Nanobody substitutions at the surface of a Virgisporangium P-domain protein

A lone lysine stands among the strands that form most of the binding site on this target, a proprotein convertase P-domain-containing protein from Virgisporangium, whose sequence here may cover only one domain. Around it lie small polar residues, an arginine, an aspartate and a stretch of hydrophobic surface. The binder is a nanobody of 112 residues. All structures and changes in binding described here are computational predictions, and none has been checked by experiment.

Target sequence: ASKVTNAASGSPNKLVFTGNIKPTGTPAGTTVYIINPTVLPIADRATVESPITVANAAGNGSRTAQVKVSARHTDRGDLAVFLIAPDGTQYTLKTATSGDDVANLNAAYTVDLSGEVRAGTWKLRVQDQFAGDTGTLDTWNLTI

Starting nanobody: EVQLVESGGGLVQAGGSLRLSCVASGIIDYEYYYAWYRQPPGNERDWVATIFGDVTYYADSVKGRFTVSRDNAKNTLYLQMNSLEPEDTATYYCWDGANFIWGQGTLVTVSS

Modelled complex:
């Protein structure tokens, strides 16, 4: 069974928890689970980016990596969600959808990250693409 | 299906203490993130404390005053709040990071 280890902290913007990273590093092939619990406002028509730094982890991401996102918003369809790899590669997790007026986004996205070196700073980018409402990015986590 | 029910909120004088409970209807997963957040009236929800297994983390504003803990036999997460201040007035929410579930919240009012 995996065990919880100390979360890394020291991001200038965010407290980040590293659920199963050992202090001396995580070998290739061992899944890493990291959380950013910091609430960020999403202003109308704004883009926010929330970082997770994967430190001391060897190898590439998983073919079945997961990004879990919790955001409060009156219309979740206004939000587009992207994962930005350390090398700048963008992965689209959710496109904005006109007419999806369900409140709040709570979703898990599976993404093939096997082509990416996993160590480094990942960013969740959330864009409010339609006018009228605001929200918050409450938390997100990365399993890689 | 897991549900979270918070309880223990109420009116308390500044300097007082309260213990909040968050009872899960399913099994609490030791290997995942569980947390308390709070939303002051008219403000955004903000992080308070987190527990991963036996490791705990606190926002700077509550360090030394609040303690998060859990009782796996009862599927219950606790927040012990001591030395309460009027600025601690908020609705407190329990968060289950494994199942992506918020509780409904419990109101804490700290009077001066």

Numbering runs sequentially along each chain and follows no antibody scheme. In the starting model, the nanobody's CDR1 and CDR2 face target residues Val4, Phe17, Tyr33 and Ile35, while CDR3 covers the region around the lysine, Lys68. The framework also takes part: its Tyr37 hydrogen-bonds to the backbone of target Pro37, and its Glu44 forms a salt bridge with target Arg72. Each step alters the best design so far, called the incumbent, and is judged against it.

The first step, E31Y in CDR1, is predicted to impair binding. The nanobody's Glu31 has no consistent contact with the target, yet with tyrosine there the complex cannot be modelled reliably. Losing the charge or adding a ring may be responsible, but no broken contact explains the result.

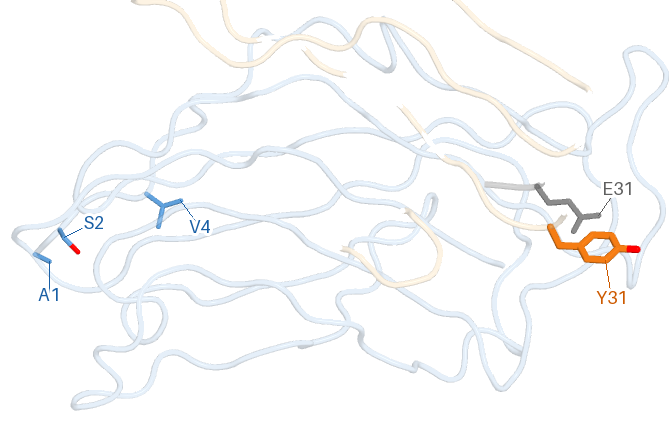
E31Y near target Ala1, Ser2 and Val4, with the old side chain in gray, the new one in orange and target residues in blue. Throughout, dashed lines are the polar contacts of just the one model drawn; the text counts only contacts that most of the models share.

With F100Y in CDR3, predicted affinity decreases. The nanobody's Phe100 rests against target Lys68, Val69, Asn106 and Ala107, whereas the tyrosine variant has no dependable placement. The only addition is a hydroxyl, which may be costly to bury there without a hydrogen-bonding partner.

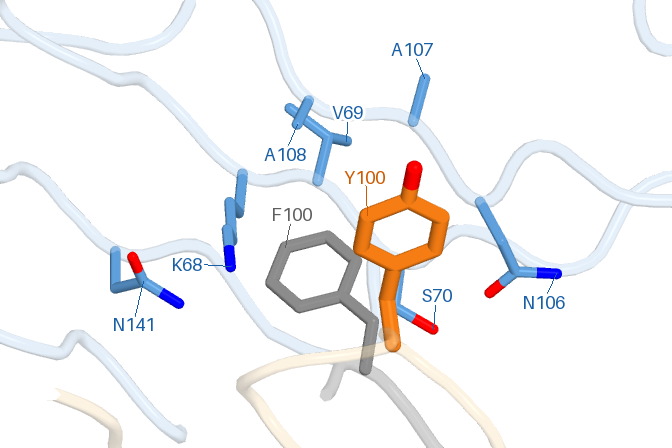
F100Y with target Lys68, Val69, Ser70, Asn106 and Ala107.

G53F, in CDR2, comes out behind in the prediction. The nanobody's Gly53 makes no lasting contact, and phenylalanine leaves the binding geometry uncertain. Glycine permits backbone angles that other residues resist, so the loop may need its flexibility or small size.

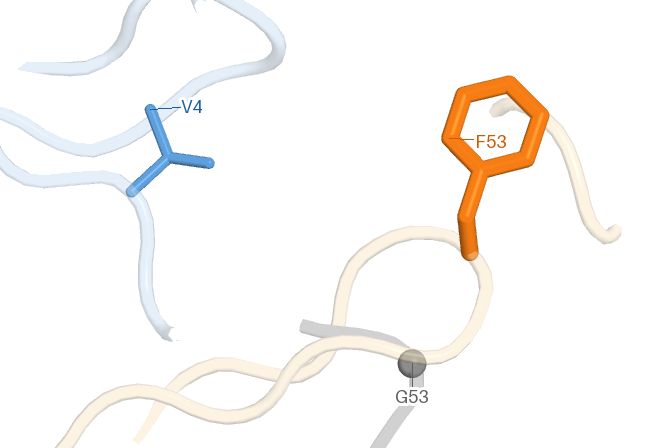
G53F near target Val4.

The next step pairs E31D in CDR1 with Y57L in CDR2, and the modelled interaction gets stronger. Position 31 keeps its charge on a shorter side chain and still holds no contact. The nanobody's Tyr57 had hydrogen-bonded to the backbone of target Thr5 and leaned on Phe17; leucine keeps neither interaction. The nanobody repositions, losing the contacts of its Trp47 with target Leu15 and its Thr50 with target Phe17, along with a backbone hydrogen bond from its Ala98 to target Lys68. These losses do not explain the gain, which may come from a better overall seating and cannot be assigned to either substitution. Both enter the incumbent.

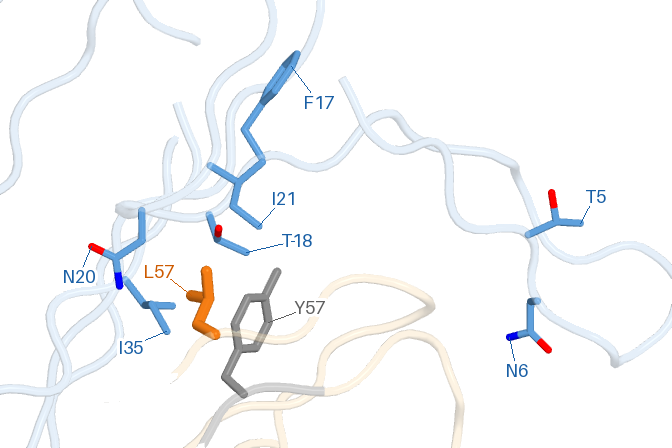
Y57L with target Thr5, Phe17 and Ile35.

F52L, in CDR2, leaves predicted affinity about the same. In the repositioned incumbent, Phe52 lies against target Val16 and Tyr33; leucine reaches Val4, Phe17 and Tyr33. An aliphatic group apparently serves as well as a ring on this hydrophobic surface, but the substitution is not retained.

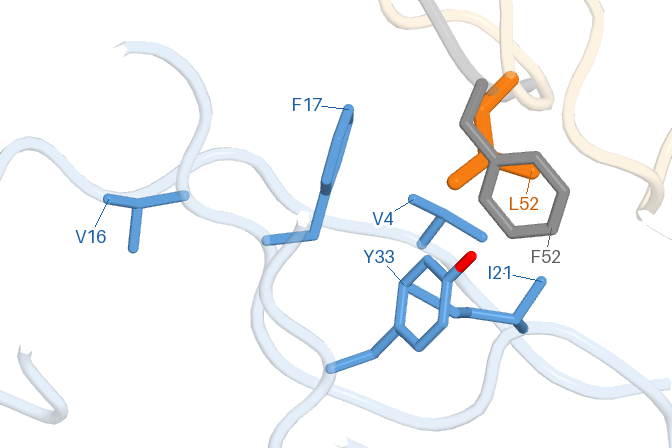
F52L with target Val4, Val16, Phe17 and Tyr33.

L57G comes out level with the incumbent in the prediction. The nanobody's Leu57 has no regular partner at this stage, and glycine only grazes target Leu15 as the binding position changes. The side chain seems to contribute little here, though leucine stays.

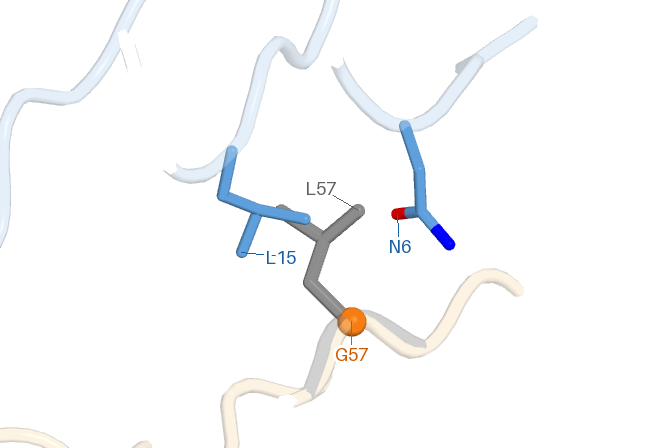
L57G near target Asn6 and Leu15, with the old binder overlaid on the new pose.

Together, Y30I in CDR1 and F52W in CDR2 are predicted to impair binding severely. The nanobody's Tyr30 has no stable contact, while its Phe52 meets target Val16 and Tyr33; the double variant finds no convincing arrangement. Tryptophan may be too bulky, or Tyr30 may support its own loop, and this step cannot separate the two.

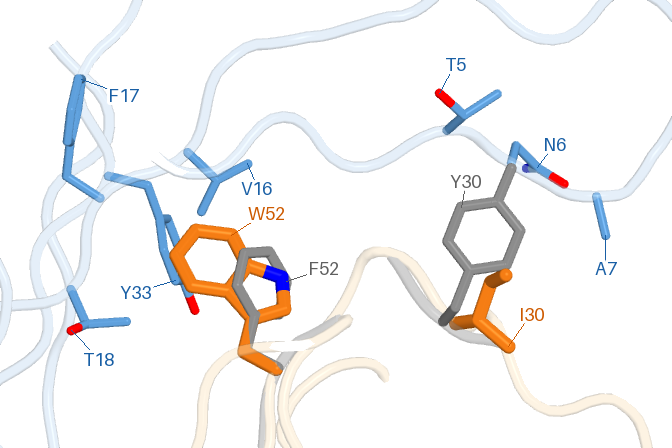
F52W and Y30I, overlaid on the earlier pose, with target Thr5, Val16, Phe17 and Tyr33.

D31I makes the modelled interaction much weaker. The nanobody's Asp31 has no persistent partner on the target, but isoleucine leaves the complex poorly defined. As with E31Y, an acid gives way to an uncharged residue, suggesting an indirect role for the carboxylate, perhaps in shaping CDR1.

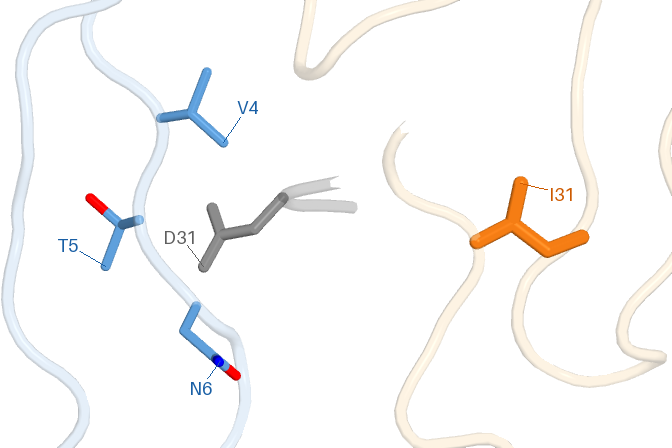
D31I, overlaid on the earlier pose, near target Val4, Thr5 and Asn6.

Predicted affinity decreases with T50F in CDR2. The nanobody's Thr50 sits against target Ile35, and phenylalanine loses that contact without finding another. The nanobody moves, bringing its own Tyr33 against target Tyr33 and Asn141, but this does not compensate. The space beside Ile35 probably suits a small side chain better.

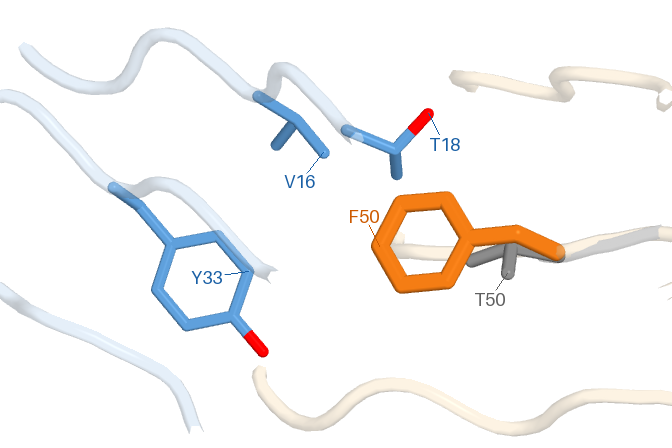
T50F with target Val16, Thr18 and Tyr33, the old binder overlaid on the new pose.

The combination of D31S and F100Y comes out far behind in the prediction. The nanobody's Asp31 has no contact to lose, whereas its Phe100 adjoins target Lys68, Asn106 and Ala107; the variant cannot be placed with assurance. F100Y was already unfavorable alone in the starting design, so the cost of serine itself remains unknown.

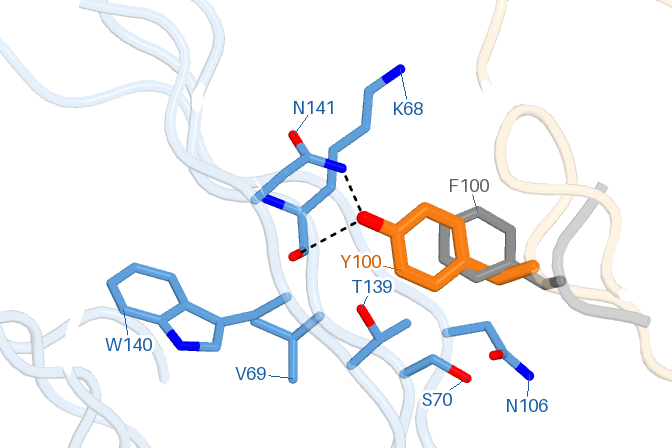
F100Y with target Lys68, Val69, Ser70 and Asn106.

D31Y is predicted to impair binding sharply. The aspartate it replaces does not engage the target, and the variant again lacks a trustworthy model. Tyrosine at nanobody position 31 thus fares poorly in both the starting design and the incumbent.

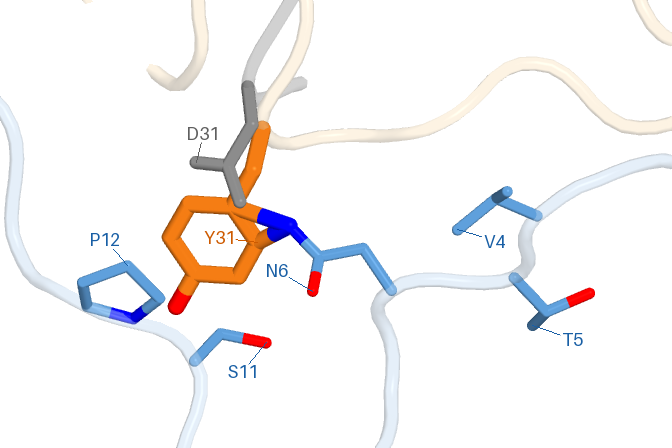
D31Y near target Val4, Thr5 and Asn6.

After T56F in CDR2, the modelled interaction is essentially unchanged. Neither threonine nor phenylalanine keeps in touch with the target, although the nanobody adjusts its position. Extra hydrophobic surface presumably offers little without something to cover, and the incumbent stands.

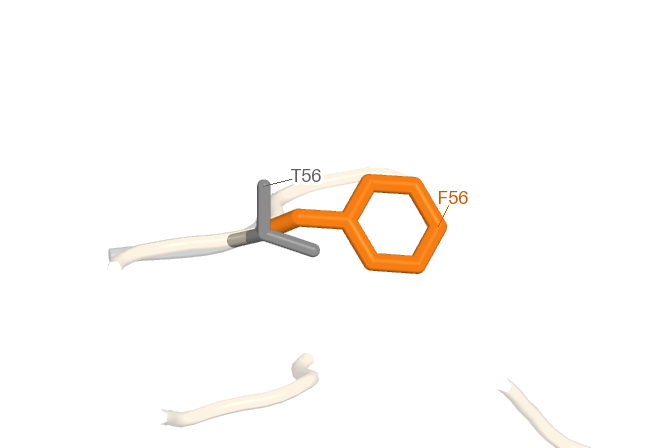
T56F, with no target residue close enough to be drawn.

With D31L, predicted affinity decreases. Once more no direct contact is at stake, and once more the complex becomes uncertain. Leucine is close to aspartate in shape, which suggests that charge or polarity matters more than size at this nanobody position.

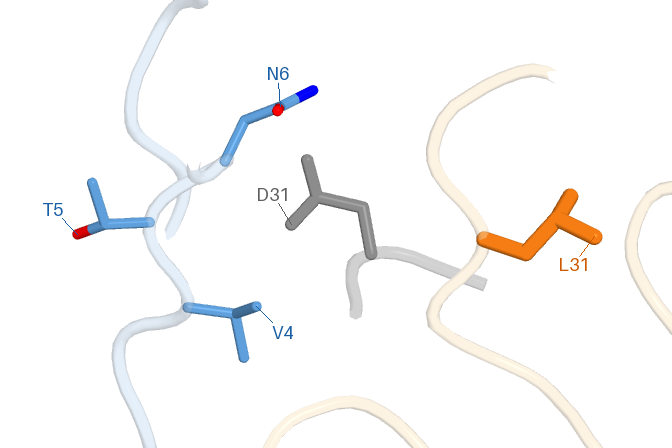
D31L, overlaid on the earlier pose, near target Val4, Thr5 and Asn6.

Y33V, in CDR1, makes the modelled interaction weaker. The nanobody's Tyr33 lies on target Ile35 and hydrogen-bonds to Thr139, while the valine variant has no reliable binding mode. Valine is hydrophobic but short and lacks a hydroxyl, so it probably cannot bridge these nonpolar and polar parts of the site.

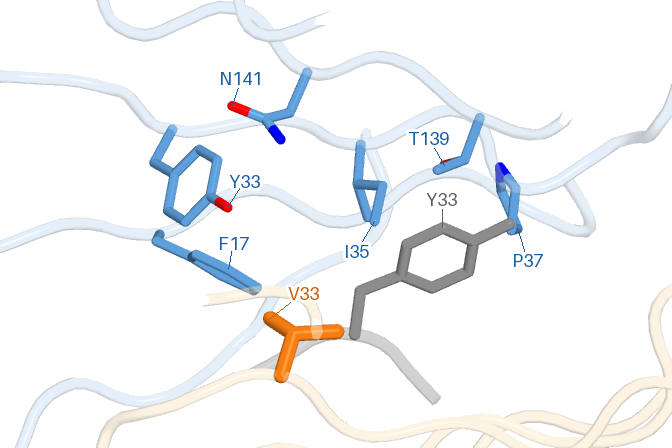
Y33V in the nanobody, with target Tyr33, Ile35, Thr139 and Asn141.

D29S, also in CDR1, neither improves nor impairs predicted binding appreciably. Neither residue forms a lasting contact, and the substitution is not kept. The apparent preference for an acid at position 31 therefore seems to be local, since this nearby charge is dispensable.

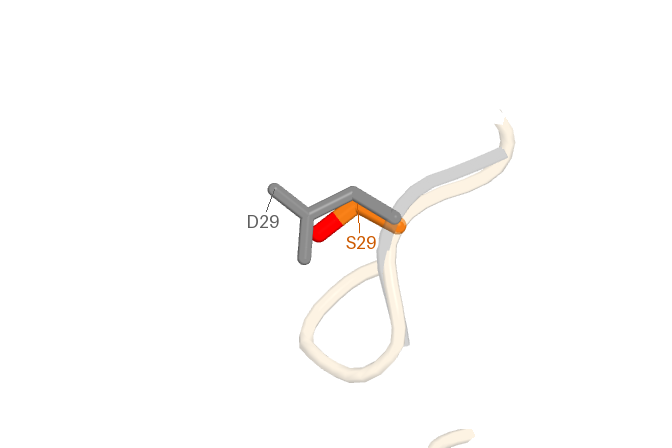
D29S, with the old binder overlaid on the new pose and no target residue close enough to be drawn.

F52I, in CDR2, is predicted to improve binding. Isoleucine meets the same target residues as phenylalanine, Val16 and Tyr33, so the contacts alone do not explain the gain. Since leucine made no difference, hydrophobicity or smaller size is unlikely to be the whole answer; branching close to the backbone may give a snugger fit. Ile52 joins the incumbent.

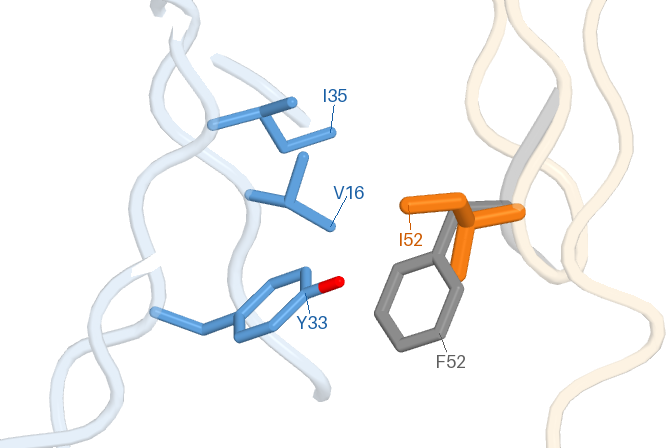
F52I with target Val16, Tyr33 and Ile35, the old binder overlaid on the new pose.

With G97D in CDR3, predicted affinity increases greatly. The nanobody's Gly97 only brushes target Lys68. Aspartate forms a salt bridge with that lysine, a backbone hydrogen bond to it, and a hydrogen bond to target Asn141. Elsewhere, the nanobody's Tyr33 settles against target Thr139, its Ile52 against Ile35 and its Trp102 against Arg72. A short acidic side chain complements the lysine's positive charge and probably anchors CDR3, helping the rest of the interface close. The substitution is retained.

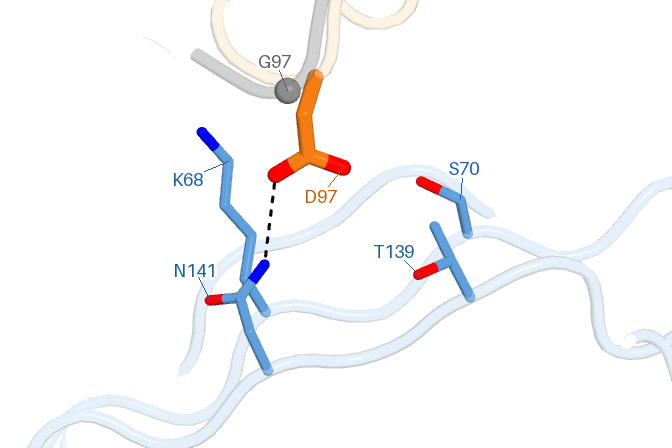
G97D with target Lys68, Ser70, Thr139 and Asn141.

The best design overall carries E31D, F52I, Y57L and G97D. It comes out far ahead of the starting nanobody in the prediction, and its interface is modelled with confidence.

Final nanobody: EVQLVESGGGLVQAGGSLRLSCVASGIIDYDYYYAWYRQPPGNERDWVATIIGDVTLYADSVKGRFTVSRDNAKNTLYLQMNSLEPEDTATYYCWDDANFIWGQGTLVTVSS

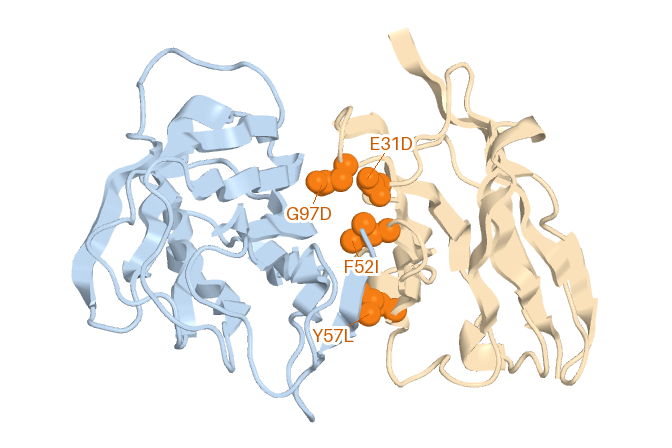
The whole final complex, with the target in pale blue, the binder in pale orange and the side chains that differ from the start as orange spheres.

The predictions favor a binder that answers target Lys68 and Asn141 with an aspartate at position 97, beside a phenylalanine at 100 that covers Lys68, Asn106 and Ala107. On the hydrophobic side, target Val16 and Ile35 suit compact side chains, with isoleucine at binder position 52 and threonine at 50. Binder Val55 also meets Val16, and Leu57 now reaches target Thr5 and Ile35. A tyrosine at binder position 33 links Ile35 to target Thr139.

Other binder aromatics complete the modelled interface, though no step tests them: Tyr37 and Trp47 at target Pro37, Trp95 at Ser70 and Thr139, and Trp102 at Arg72 and Asp138. Binder Arg45 also lies against target Arg72 despite their like charges, and is equally untested.

The predictions further favor keeping an acid at binder position 31, even without a direct contact. They weigh against hydrophobic or aromatic residues there, phenylalanine at 50 or 53, valine at 33 and tyrosine at 100. On this surface, added bulk brings no predicted benefit, while a close fit and a well-placed charge do.